# Recognizing the helical surface of a Vibrio AlpA family protein

The site on this AlpA family phage regulatory protein from Vibrio poses a problem of mixed chemistry. Aromatic and aliphatic side chains lie among acids, bases and exposed backbone, so a binder must cover nonpolar surface without stranding polar groups away from water.

Target sequence: MKLITLLQVKNLTGLSKTSIYKLMRNGCFPLNIKVGSRSSRWVENEVIEWSRIERLLSNFPEITSTQKRVNWGSVKRVFIS

The starting design is an 80-residue minibinder with four helices: MSEFERLRFYRRVYERLSPEERAEMRELIRAFLEARGDDERDRAAVRLVRAALRFLGLEATEEGIDDAFDFAQFFYAAEQ

Structure prediction before any mutation:
Amino acid sequence: MKLITLLQVKNLTGLSKTSIYKLMRNGCFPLNIKVGSRSSRWVENEVIEWSRIERLLSNFPEITSTQKRVNWGSVKRVFIS
Amino acid sequence: MSEFERLRFYRRVYERLSPEERAEMRELIRAFLEARGDDERDRAAVRLVRAALRFLGLEATEEGIDDAFDFAQFFYAAEQ
């Protein structure tokens, strides 16, 4: 397990400090690990994994676009009853 | 479970799908994206959700159906 600093996270992801902490608050980014009283670290492999998933999802919106035209009441009714 | 943790779960499920299971998902996604009318699209969505629920091991609750569709999006993206 390799631990990396905020600077290294910023370099790997291209994100600002503000964006990283906003994503963490929303459950959308790996949580940090506190080291000592003032140091925060991230698990490098988790940050790399996050970056791979984000790249995948941001480039291919076709399912999301088609989903908006679905009558979800009708679809869910098939499963619930 | 956080959104990041759900996405990690979808990736693990995706990685263990057989070639036959992946082919099933590709066909279902194609049918969904290529549907030519509202009724056909809704029916394709049902079939896609049913398969995704099976692969995720989830029940057909409101939350499970939402997860099923999020997995379909993940699958589609991973296959590109």

All structures and binding effects described here are predictions, and none is an experimental finding. Each design is made from, and compared with, the parent sequence, meaning the best one up to that point.

## Helix 1 and the target loop around G27

The first edit is E3R, near the start of binder helix 1. E3 forms a backbone-to-backbone hydrogen bond with target G27 and rests against target C28. The design is superior by the score and becomes the parent sequence. R3 keeps these contacts and adds a salt bridge to target E54, so the gain probably comes from placing a complementary charge near that acid.

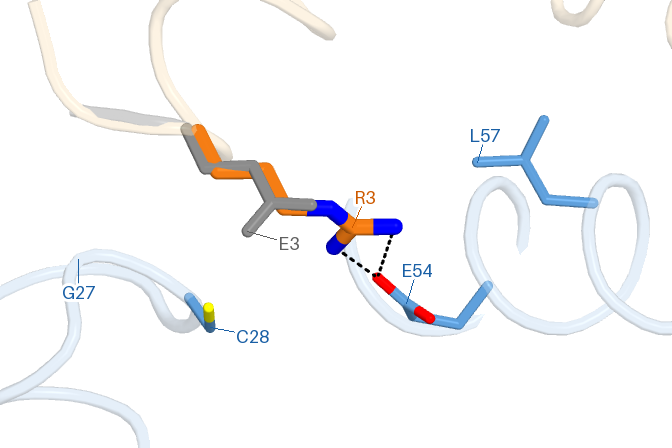
E3R beside target G27, C28 and E54, with the old side chain gray, the new one orange and target residues blue. Here and below, any dashes link polar atoms that lie close in one sampled model; the text goes by what most predictions agree on, which may be fewer bonds.

R3A trims the same side chain, which touches target C28 and pairs with E54, to a methyl group. The predicted effect is negative, and R3 stays. Alanine retains only the backbone bond to target G27, supporting the idea that arginine's reach and charge matter here.

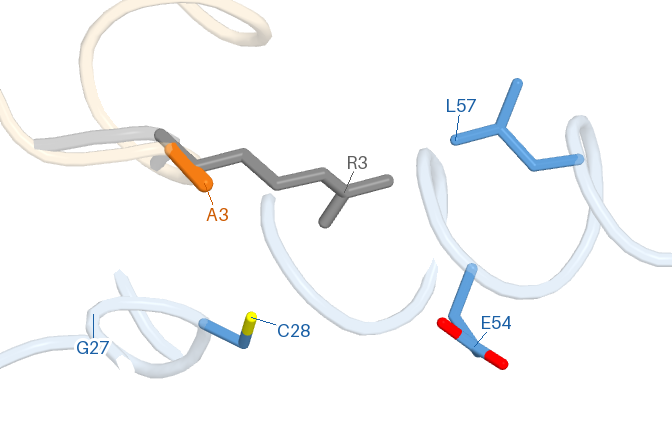
R3A with target G27, C28, E54 and L57.

F4W enlarges the neighboring ring. F4 bonds to target G27 through its backbone and lies against target P30, E46 and W50. This design is superior by the score, and W4 is carried forward. The indole keeps the contacts with target P30 and W50 and extends to C28, F29, E49 and I53, while leaving E46. Its broader face seems to span the target's loop and helix more fully.

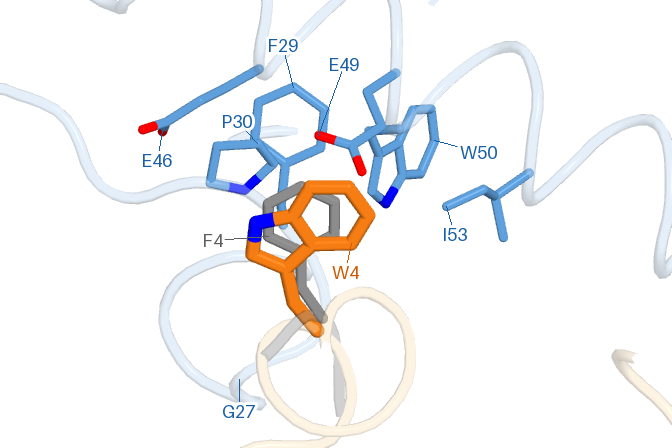
F4W among target F29, P30, E49, W50 and I53.

## Helix 3 and the target's C-terminal region

V49I adds a carbon to a helix 3 valine that touches target F79. The result is inferior by the score, so valine remains. Isoleucine reaches target W72 as well as F79, while binder D42 loses its packing against target N71. The extra bulk may displace the helix enough to outweigh the added nonpolar contact.

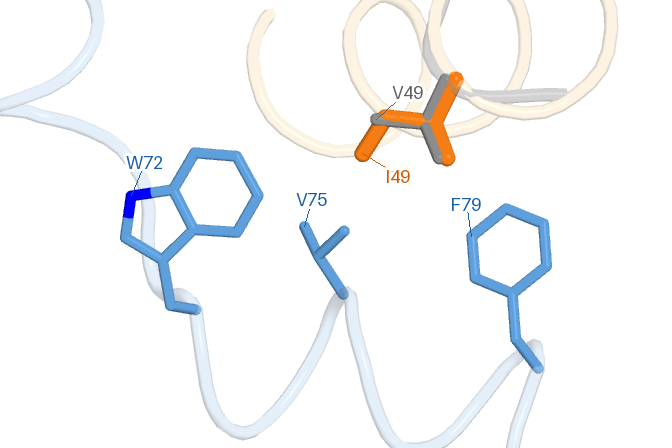
V49I near target W72, V75 and F79.

R41D reverses a charge earlier in helix 3, where R41 lies along target T66, R69 and V70, close to the like charge of R69. The predicted effect is negative. Aspartate forms a salt bridge with target K68 but gives up the arginine's packing. The long side chain apparently contributes more by covering surface than it costs in repulsion.

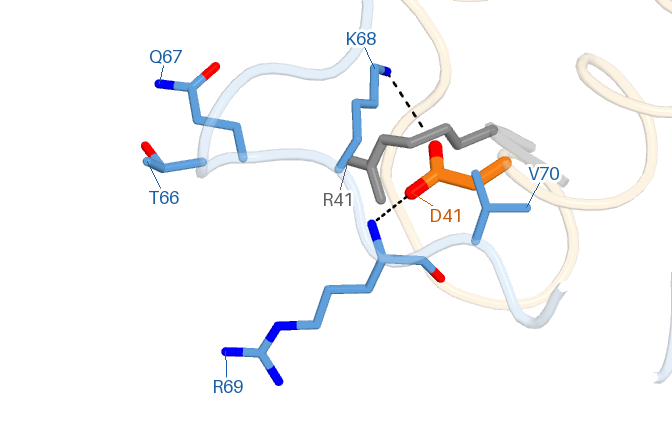
R41D beside target T66, K68, R69 and V70.

## Helix 4 and the target backbone near F60

Q73G removes a helix 4 side chain that touches target L57 and I63 and hydrogen bonds to the backbone of target F60, I63 and T64. By the score, the design is far inferior. Glycine only grazes target I63 and Q67, and the hydrogen bonds disappear. Their loss is a likely cause, perhaps compounded by glycine's low helix propensity.

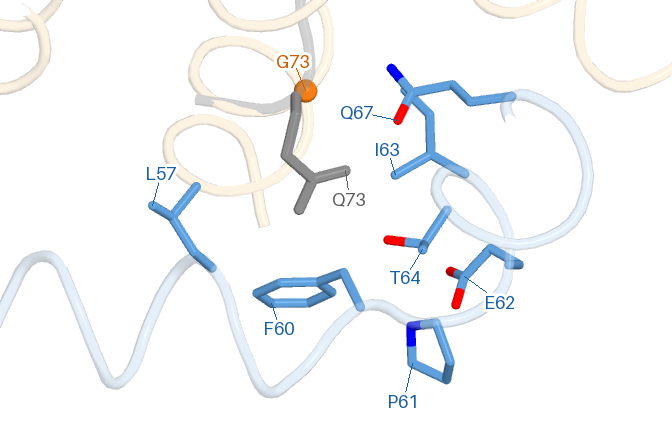
Q73G with target L57, F60, I63, T64 and Q67.

Q73M replaces that backbone-bonding amide with a nonpolar chain of similar length. Its predicted effect is negative, and glutamine is retained. Methionine still meets target I63 but makes none of the hydrogen bonds, suggesting that filling the space replaces only part of what glutamine does.

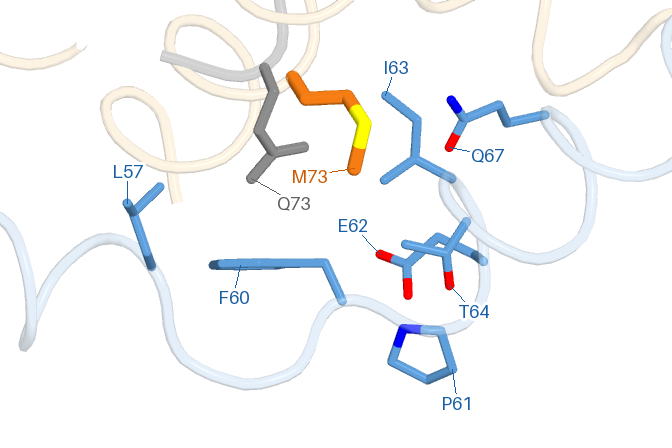
Q73M with target L57, F60, I63 and T64.

## Helix 1 along target E49 and I53

R11H alters a helix 1 arginine that lies against target E49 and forms a salt bridge with it. The design is inferior by the score. Histidine touches target I53 instead. Being shorter and mostly uncharged, it is probably a poor substitute in the ion pair.

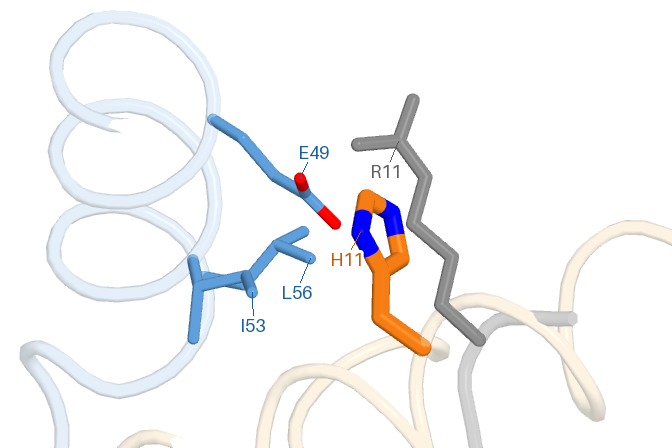
R11H near target E49, I53 and L56.

One helical turn away, L7A shortens a leucine in contact with target I53 and L57. The predicted effect is strongly negative. Alanine reaches only I53, binder W4 loses its own contact with that residue, and binder R11 loses its salt bridge to target E49. Leucine thus appears both to cover a hydrophobic patch and to position its neighbors.

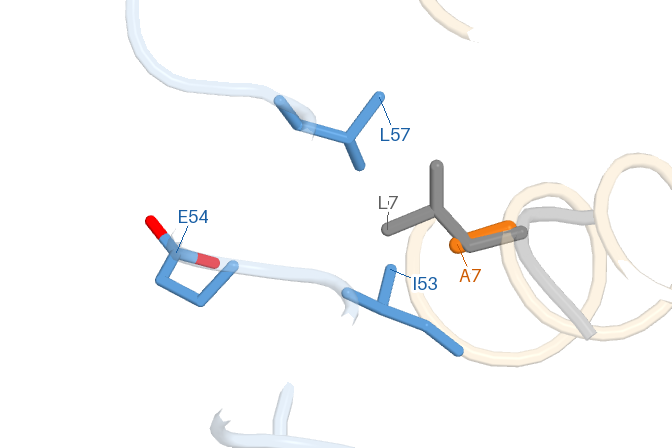
L7A facing target I53, E54 and L57.

## Contacts around target N71, P30 and F79

D42I puts a branched hydrocarbon on helix 3, where aspartate hydrogen bonds to the backbone of target N71 and touches N71 and V75. The predicted effect is about neutral, and the parent sequence is kept. Isoleucine trades those contacts for one with target S74. The position may tolerate either chemistry, although the contacts do not show why the exchange balances.

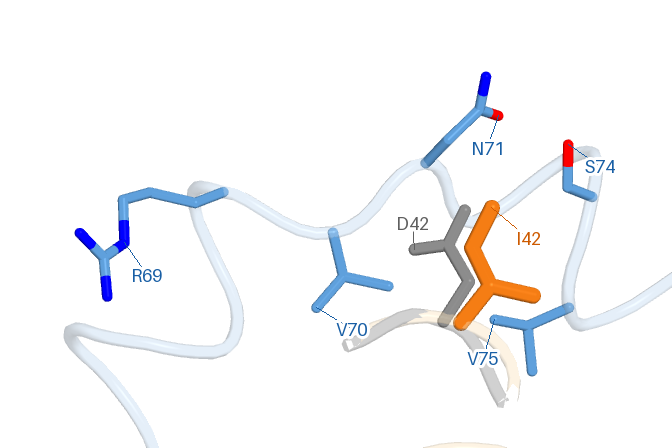
D42I beside target N71, S74 and V75.

Back on helix 1, W4Y substitutes a phenol for the indole that covers target C28, F29, P30, E49, W50 and I53. The design is far inferior by the score. No reliable bound arrangement is predicted, so its contacts cannot be read. Since phenylalanine is accommodated here, smaller size alone is an unlikely explanation, and the hydroxyl may be hard to bury.

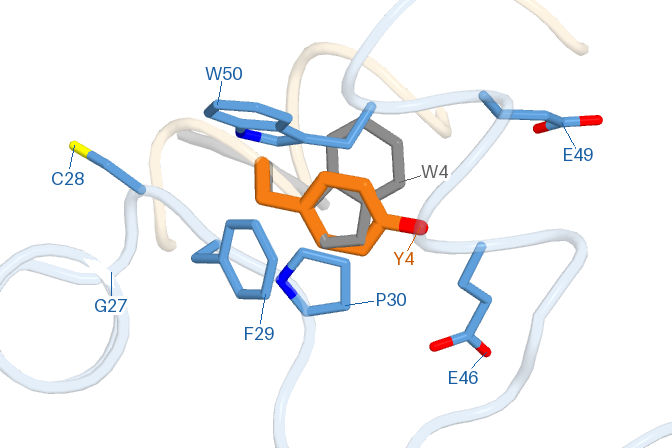
W4Y with target F29, P30, E46 and W50.

A60P changes the binder loop before helix 4, where alanine touches target F79. Here the predicted effect is positive, and P60 joins the parent sequence. Proline touches the same residue, so the contacts do not explain the gain. Its ring may restrict the loop to a suitable shape.

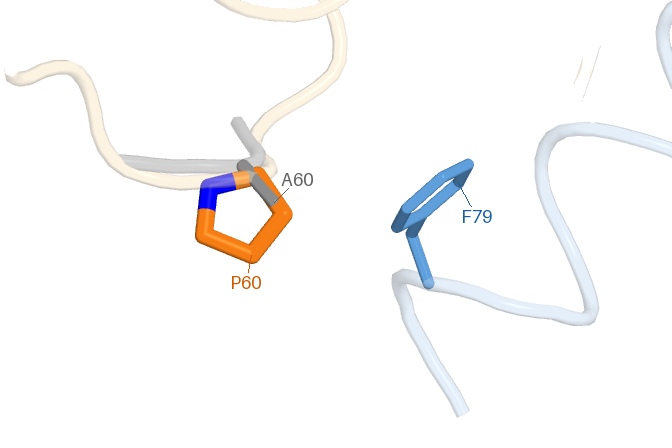
A60P next to target F79.

P60V and A72V are made together. P60 rests on target F79, while A72, in helix 4, has only a glancing contact with target I63. The pair is far inferior by the score. Each valine keeps its predecessor's contact, but binder I29 and F32 lose touch with target I63. A looser loop or a β-branched residue disturbing helix 4 could be responsible, and the effects cannot be separated.

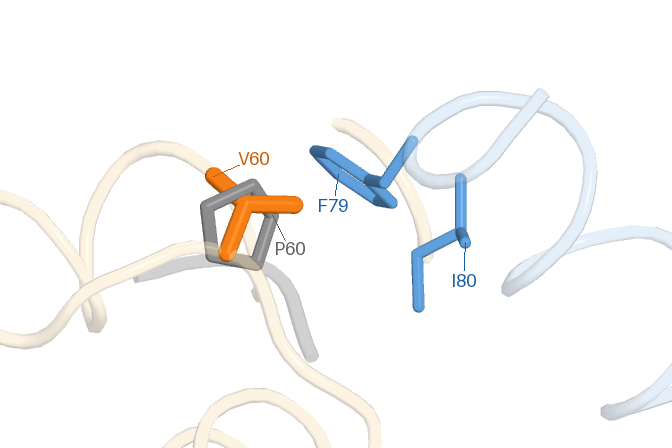
P60V near target F79 and I80.

## Helix 4 across target F60 to W72

F69W enlarges a helix 4 ring that sits against target Q67 and W72. The predicted effect is large and negative. Tryptophan keeps both partners and adds a hydrogen bond to Q67, but binder I65 loses target W72 and binder Q73 loses its bond to the target F60 backbone. Making room for the indole plausibly disturbs the fit along the helix.

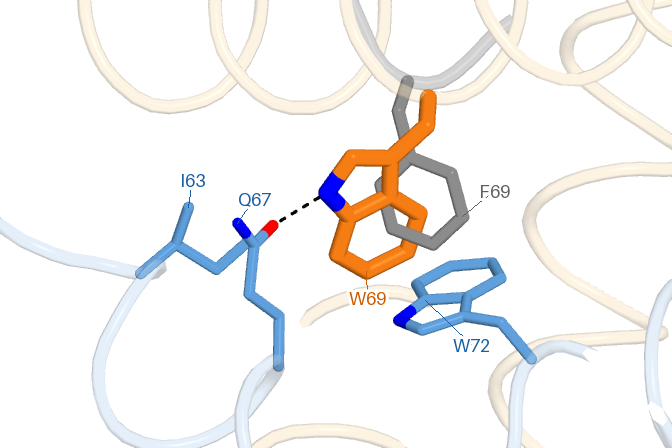
F69W among target I63, Q67 and W72.

Q73W introduces an indole where glutamine, in the current parent sequence, touches target P61 and I63 and bonds to the backbone of F60, I63 and T64. This design is far inferior by the score. Tryptophan leans on target F60 and I63 without those bonds. Together with glycine and methionine, it points to a specific need for the amide.

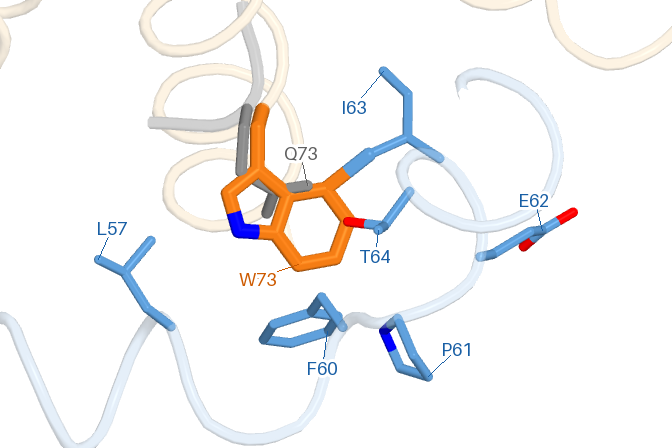
Q73W with target F60, P61, I63 and T64.

Y76W exchanges aromatic residues a turn further along, where tyrosine covers target F60, E62 and I63. A strongly negative effect is predicted, and Y76 stays. Tryptophan retains only I63, probably because its fused rings cannot lie across the surface as the phenol does.

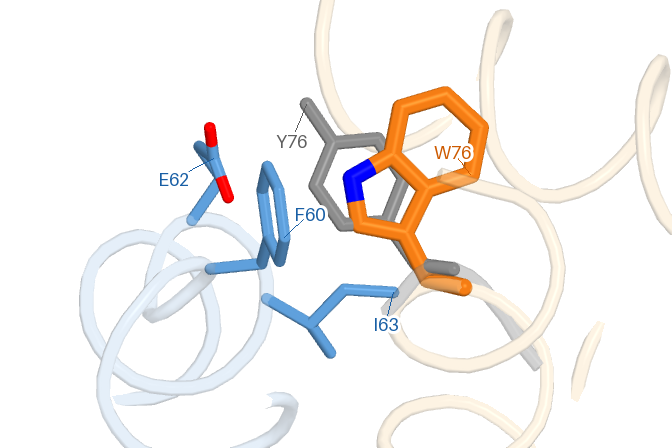
Y76W against target F60, E62 and I63.

## The flanks near target E46 and W72

R8K and V49A are combined. R8, on helix 1, forms salt bridges with target E46 and E49, and V49, on helix 3, touches target F79. The design is superior by the score, and both edits are kept. Lysine pairs with E46 alone, alanine still touches F79, and binder W4 gains a hydrogen bond to target E46. Less bulk at binder position 49 may help, which would agree with the isoleucine result, but neither edit is tested alone.

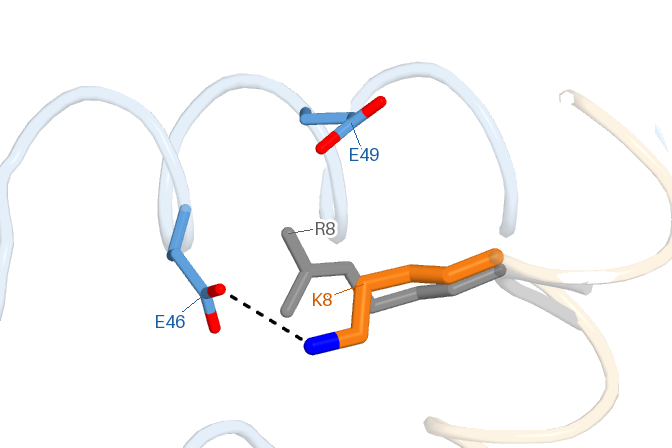
R8K facing target E46 and E49.

W4E and F69R replace aromatic rings with charges. W4 contacts target F29, P30, E46, E49, W50 and I53, while F69 meets target Q67 and W72. The predicted effect is strongly negative, and the parent sequence stands. The binder can no longer be placed on the target with confidence. Losing nonpolar cover in both regions is a likely reason, though each edit's share is unknown.

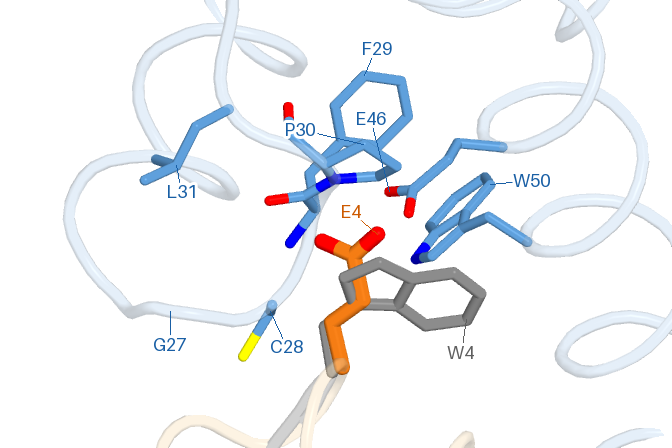
W4E, laid onto the parent sequence's pose, near target F29, P30, E46 and W50.

## The assembled interface

The best design carries E3R, F4W, R8K, V49A and A60P. It is far superior to the starting design by the score, and its interface is predicted with confidence.

Final sequence: MSRWERLKFYRRVYERLSPEERAEMRELIRAFLEARGDDERDRAAVRLARAALRFLGLEPTEEGIDDAFDFAQFFYAAEQ

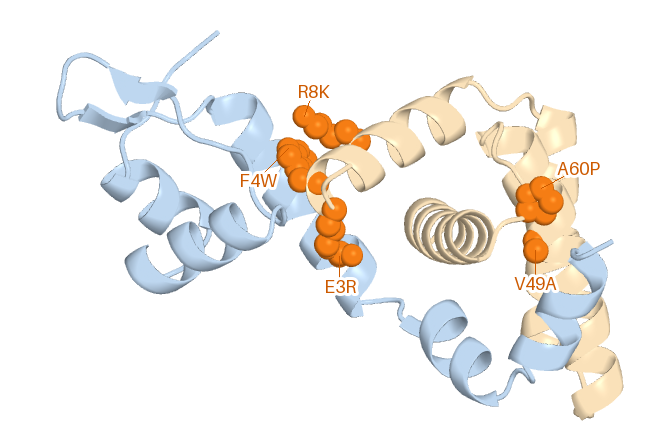
The whole final complex, with the target pale blue, the binder pale orange and side chains that differ from the start as orange spheres.

## What the target asks of a binder

On binder helix 1, the predictions favor a hydrophobic center bordered by positive charge. Tryptophan at position 4 and leucine at 7 cover target P30, W50, I53 and L57, while basic residues at 3, 8 and 11 meet target E54, E46 and E49, respectively. On helix 4, they favor glutamine at 73 to hydrogen bond with the target backbone, flanked by phenylalanine at 69 and tyrosine at 76. Arginine is preferred to aspartate at binder position 41. Beside target F79, proline suits binder position 60, and a small side chain appears sufficient at 49.

The predictions argue against shortening binder L7, removing the Q73 amide, placing tyrosine at 4, adding bulk at 49, 69 or 76, and replacing the rings at 4 and 69 together with charges. A new salt bridge or hydrogen bond is most likely to improve predicted binding when the surrounding fit survives.